User: A tryptophan sits in a loop beside the strands that form this site on V-set and transmembrane domain-containing protein 5. How do changes to a nanobody fare there?

Target: MGSPEDAQDKHMRWARGSAGQGVSLYIPQSAINATVEEDILLSVEYSCHGVPTIVWRYTSNWGVQKIVEWKPGTQANISQSHKDRVCTFDNGSIQLFSVGVRDSGYYVITVTESLGSSQFGTIVLHVSESTTEEIELQDVEC

Starting nanobody: QVQLQESGGGLVQPGGSLRLSCAASGTTGGIVRWGWYRQAPGKERELVASILLDGNPRYAESVEGRFTISRDNVKNTLYLQMNSLKPEDTAMYYCRDEVHESWGQGTQVTVSS

The two are predicted to dock like this:
């Protein structure tokens, strides 16, 4: 896709986090609205030296929880709480399957290169439980 | 790596007030879940209050109604307004990035009757 639209597809949230000189992190969409039972892609891209360690964590008002940790090209270590609900991609993205209202909150990715530099990024997810009533109020236009 | 620096502790009489601050550096993205903890002599460190990036706070029952947590995302600073202080609030107070488990060095609060 080498067209002009590539330059305008960047709803970028450039890397936020610690010193970050060796790691770049790009988040096309940092806020996602979903309805219950949807599958959601938490999409990122990174660049760094070597093979990093990637960690996704979830937090809301009620706590912090590691979702998954891996090095691209190796098998991911998925936490018990998200077993069978998450898959990982070599570009650092993860997919959450069949989200519920309790999946609403902040998803924080940390990319750490072997020399110790790291970058952080955040995606906020809002999942609506009133899908049936909300969908009726938001009729599809024909 | 996030670096956290607390300030604003001190000696105060019961019923008095203090405002703690915690400055964050080493991050441009803001701390998603940011908290205050305290540790009294001989006791375990306990959560006092936490706040999400959007400003949504949570308090320990023992401080609710007396303490107010807030944050300034432009200055990358966390605050704790402590009112109606009691001798039981005497402790070392720490700020923490809850997601990355980074701690500050602490600031002492002493409420002397």

Expert: The structures and outcomes here are all model predictions, untested by experiment. Numbering runs sequentially along each chain, not by an antibody scheme.

User: What does G26H/G29K/N56L/E98T do?

Expert: The original residues only graze the target's S18, R16, N61 and V64, respectively. The design ranks far lower, with no reliable pose. Such faint contacts don't explain the drop.

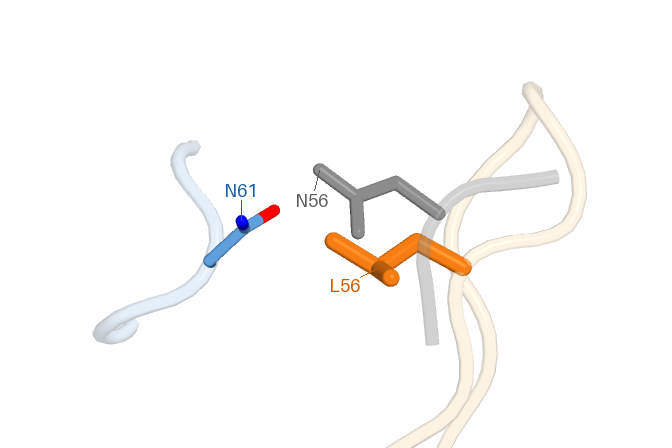
N56L near target N61, with the old side chain gray, the new one orange and the target blue. Throughout, dashed lines are the polar contacts of just the one model drawn; the discussion ignores those that don't recur across predictions.

User: And V32W/R33E/P57S/V99I?

Expert: V32 packs against target Y106, V108 and T122, and V99 against R57, T59 and V108. R33 hydrogen-bonds to the target's S60 and N61 backbone, while binder P57 brushes N61. Computed binding falls sharply, and no convincing pose emerges. Crowding or the charge reversal could be responsible.

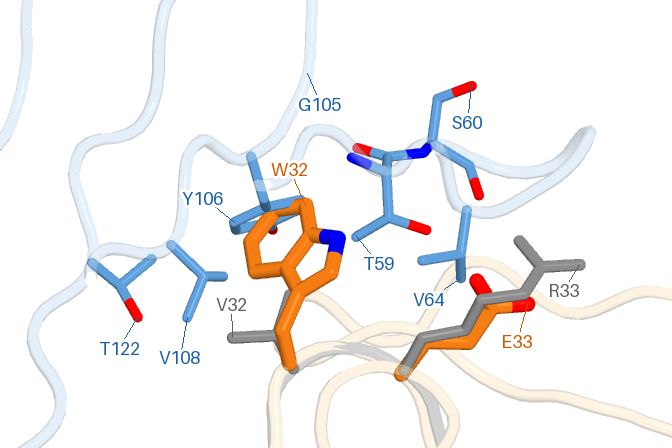
V32W and R33E on the earlier pose, near target T59, Y106 and V108.

User: What about L52R/D54S/R58Y/V99D?

Expert: Besides V99, this replaces L52, which rests on target S60, N61 and Y106, and D54 and R58, which hydrogen-bond to target Y106 and N61, respectively. It ranks much lower, with its placement uncertain. Putting charges where nonpolar residues packed may be costly.

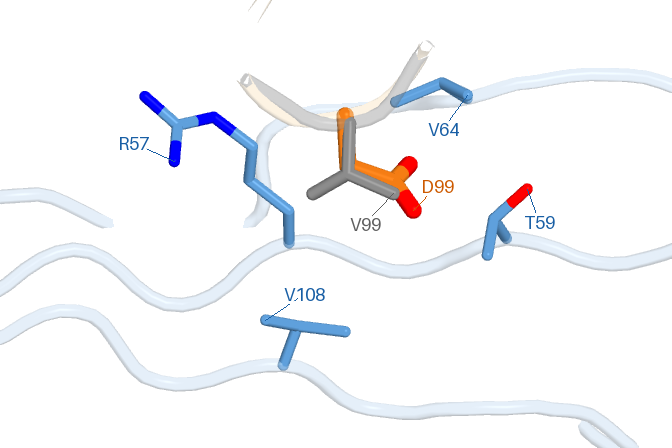
V99D on the earlier pose, near target R57, T59 and V108.

User: R33H alone?

Expert: Along with its backbone bonds, R33 lies against target T59, N61 and G63. The change is expected to enhance affinity greatly, giving the best design so far. Histidine packs and hydrogen-bonds with T59, suggesting that a shorter side chain fits better.

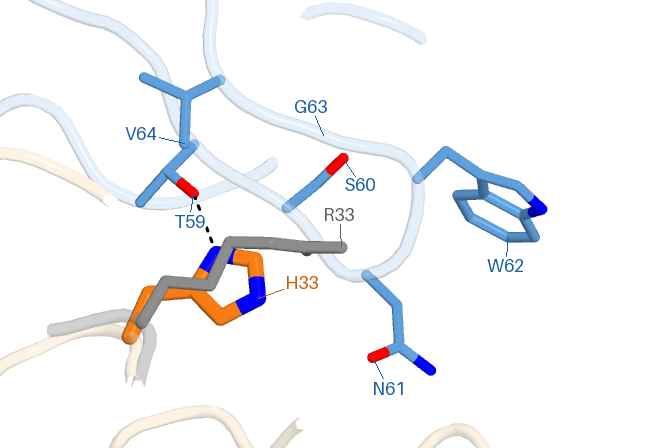
R33H beside target T59, S60 and N61.

User: What if R58M is added?

Expert: R58 lies along target N61 and bonds to its backbone. Computed binding drops steeply, leaving no dependable pose. Methionine's side chain cannot donate that hydrogen bond, a likely cause.

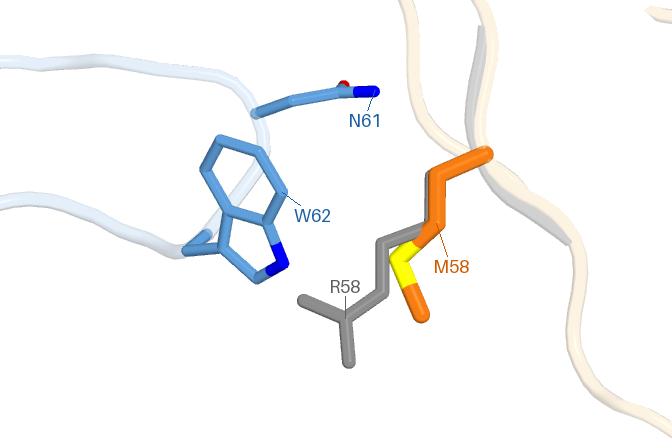
R58M on the earlier pose, near target N61 and W62.

User: How does H100F do?

Expert: H100, in CDR3, hydrogen-bonds to target T110 and touches F120. The design ranks higher, so the change is kept. Phenylalanine packs against target R57 and F120, and nonpolar contact apparently outweighs the lost bond.

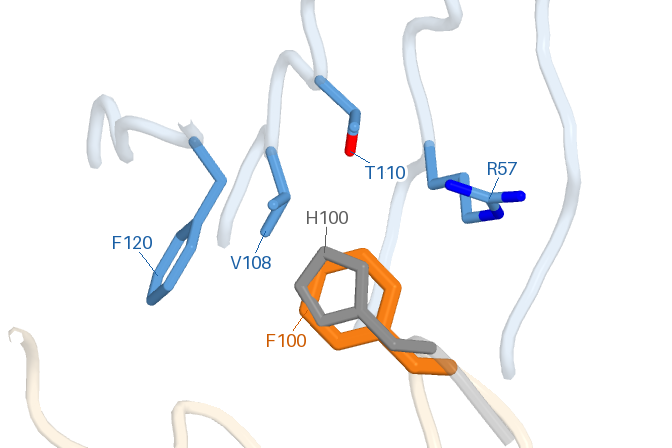
H100F among target R57, T110 and F120.

User: And G30T/L53V/D54E/V99I?

Expert: G30 skims target F120, L53 and D54 meet Y106, and V99 covers R57, T59 and V108. This ranks far below the best design so far. E54 hydrogen-bonds to Y106, but I99 and F100 both lose target R57. The larger isoleucine may disturb CDR3, though it isn't isolated here.

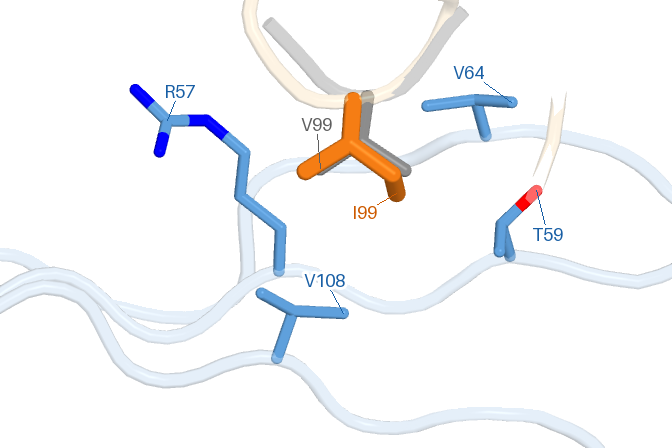
V99I near target R57, T59 and V108.

User: What happens with T27Q/T28D/G29Q/H33L?

Expert: T27 and G29 brush target F120, T28 brushes Q119, and H33 bonds to T59. Computed binding goes up, and all four changes carry forward. Both glutamines pack on F120, with Q29 also bonding to its backbone. L33 sits against target T59 and G63, while D28 makes no lasting contact. The added grip on F120 may help, but the credit can't be divided.

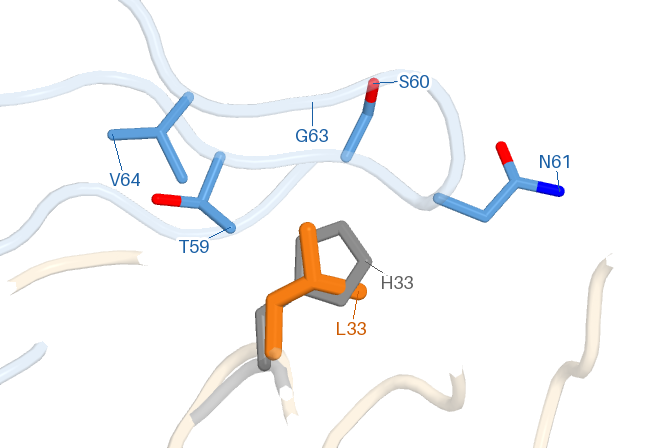
H33L beside target T59 and G63.

User: Q27T/W34F/N56R/P57T?

Expert: Q27 rests on target F120, N56 and P57 lie by N61, and W34 has no stable target contact. The design ranks lower. T27 hardly reaches F120, which may contribute, while R56 still meets N61.

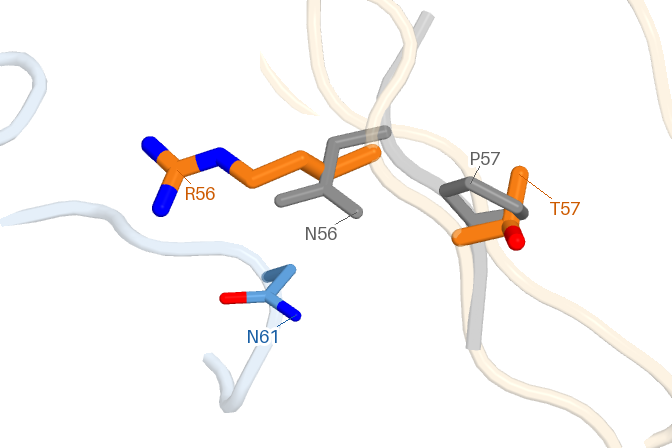
N56R and P57T near target N61.

User: How about N56H by itself?

Expert: N56 leans on target N61. Computed binding is essentially unchanged, and asparagine stays. Histidine only grazes N61, so that contact seems to matter little.

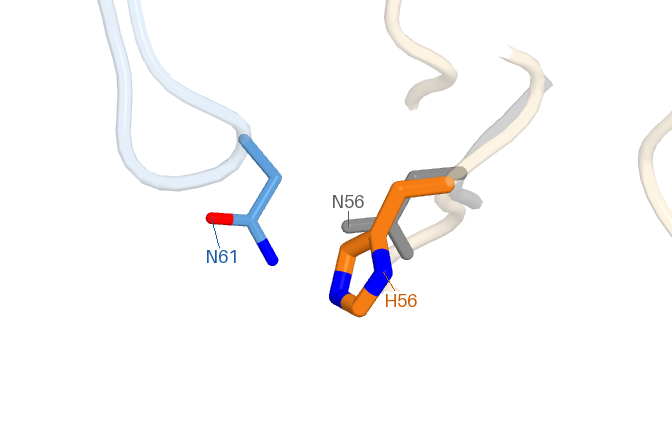
N56H beside target N61.

User: And V99S?

Expert: V99 now packs against target V108. The change is expected to reduce affinity substantially. Serine only skims target R57, T59, V64 and V108, probably being too small and polar to fill the space.

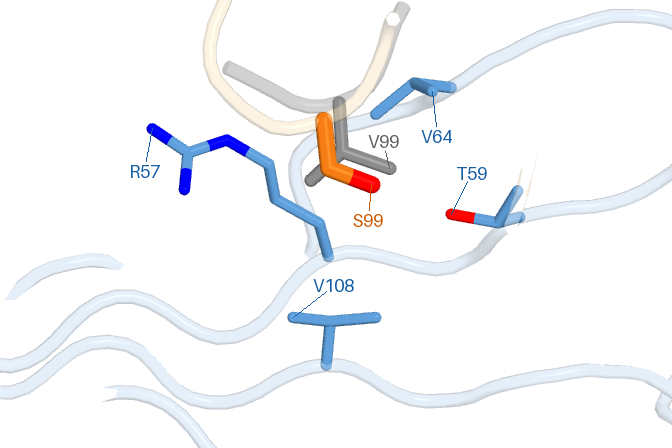
V99S among target R57, T59, V64 and V108.

User: What does Q29W do?

Expert: Q29 packs on target F120 and bonds to its backbone. Computed binding goes down. Tryptophan holds no steady contact, so its bulk apparently cannot replace glutamine's polar link to the strand.

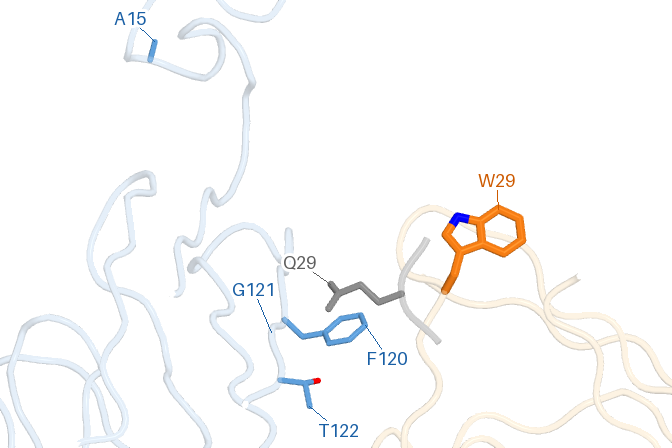
Q29W near target F120 and G121.

User: And L33R?

Expert: L33 contacts target T59 and G63. Restoring arginine ranks lower. It keeps those contacts and regains the backbone bonds to target S60 and N61, but these may not repay the cost of confining a long, charged side chain.

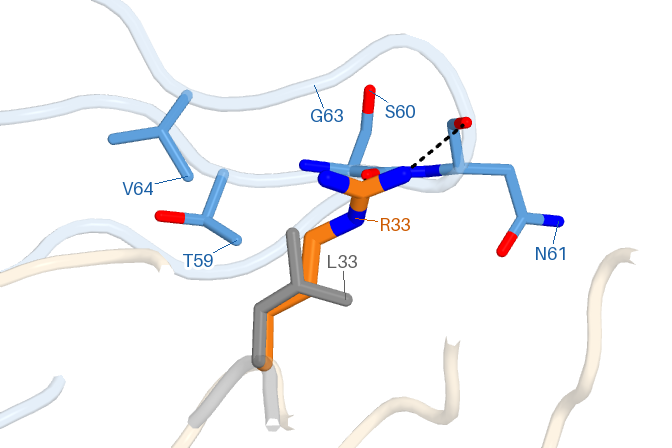
L33R near target T59, S60, N61 and G63.

User: N56S?

Expert: This again replaces the asparagine against target N61. The ranking is about level, so the change isn't adopted. Serine scarcely touches N61, again suggesting a dispensable contact.

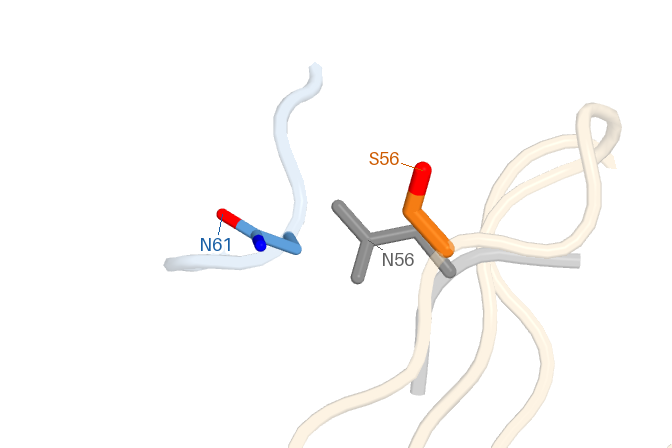
N56S beside target N61.

User: What about L52G/R58T/E98F/V99L?

Expert: L52 packs on target S60, N61 and Y106, and R58 holds N61 and the loop tryptophan, W62. E98 grazes target V64, and V99 meets V108. Computed binding is far weaker. The nanobody shifts: F98 reaches N61, L99 moves to target R57 and T59, and Q27 and Q29 lose their F120 packing and backbone bond, respectively. Trimming two CDR2 anchors plausibly lets it slide.

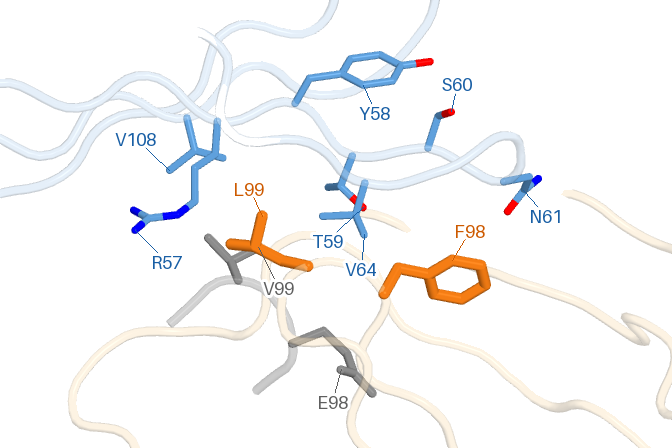
V99L and E98F near target R57, T59, N61 and V108.

User: How does L33Y fare?

Expert: It replaces the leucine against target T59 and G63. The design ranks far lower. Tyrosine adds contact with target V64 and a bond to the N61 backbone, but binder R58 loses W62. The large ring may displace its neighbors.

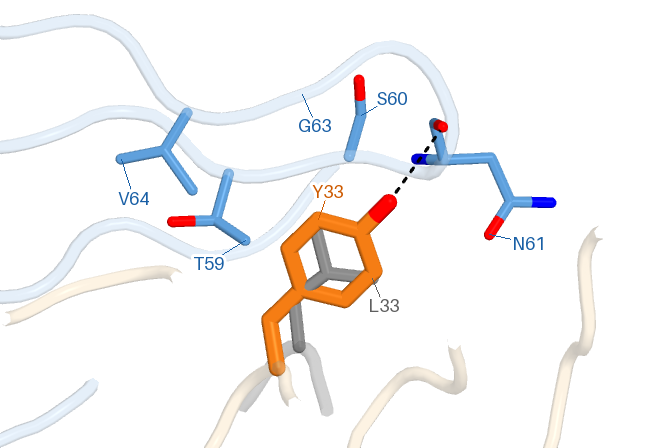
L33Y near target T59, N61, G63 and V64.

User: And Q27F/Q29Y/N56T/F100D?

Expert: Q27, Q29 and F100 all contact target F120, and N56 contacts N61. A large reduction in affinity is expected. F27 disengages, Y29 packs without the backbone bond, and D100 puts a charge against F120, while T56 keeps N61. Any of the changes around F120 could be responsible.

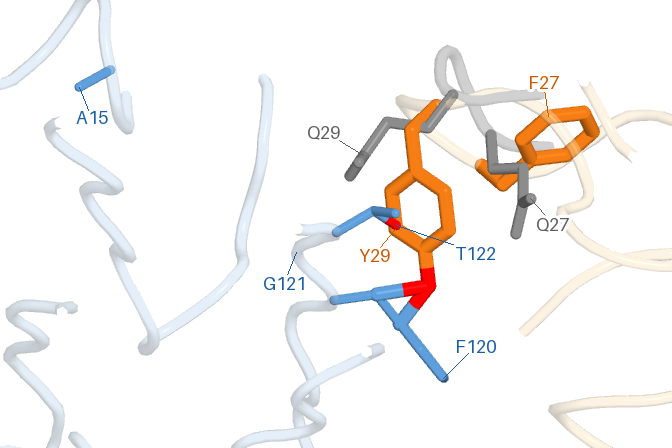
Q29Y and Q27F near target F120 and G121.

User: What about L53F?

Expert: L53 rests on target Y106. Computed binding holds about steady, and leucine stays. Phenylalanine packs on the same tyrosine, so either nonpolar shape seems acceptable.

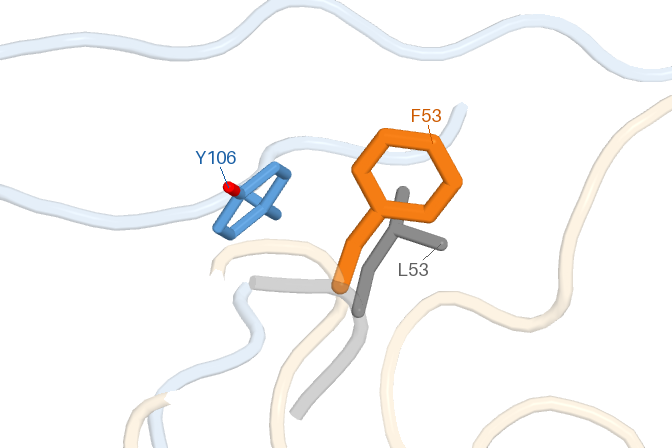
L53F against target Y106.

User: Which design is best overall, and what does this target want?

Expert: The best carries T27Q/T28D/G29Q/R33L/H100F and ranks far above the start, with a confidently predicted interface.

Final nanobody: QVQLQESGGGLVQPGGSLRLSCAASGQDQGIVLWGWYRQAPGKERELVASILLDGNPRYAESVEGRFTISRDNVKNTLYLQMNSLKPEDTAMYYCRDEVFESWGQGTQVTVSS

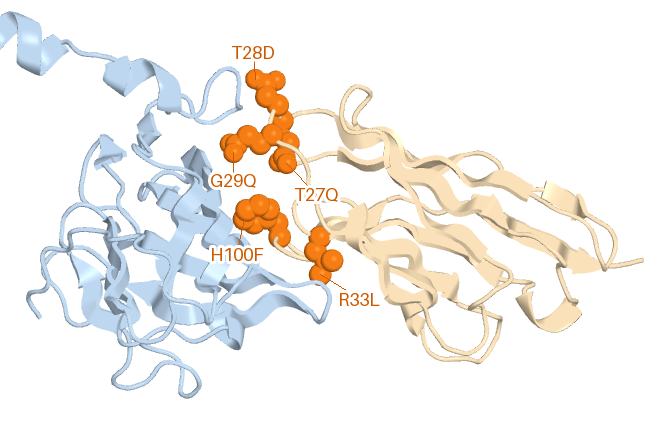
The final complex, with the target pale blue, the binder pale orange and the changed side chains as orange spheres.

The predictions favor nonpolar packing across the target's strands: valine at binder position 99 against V108, phenylalanine at 100 against F120, and a medium-sized, uncharged residue at 33 against T59. Binder V32 and L52 also cover target Y106, though neither is changed alone. Two hydrogen bonds to the target's backbone appear valuable, from Q29 to F120 and from R58 to N61.

Binder position 53 accepts leucine or phenylalanine, and 56 tolerates asparagine, histidine or serine. The predictions argue against arginine or tyrosine at 33, tryptophan at 29, methionine at 58 and serine at 99, even where the replacement adds hydrogen bonds.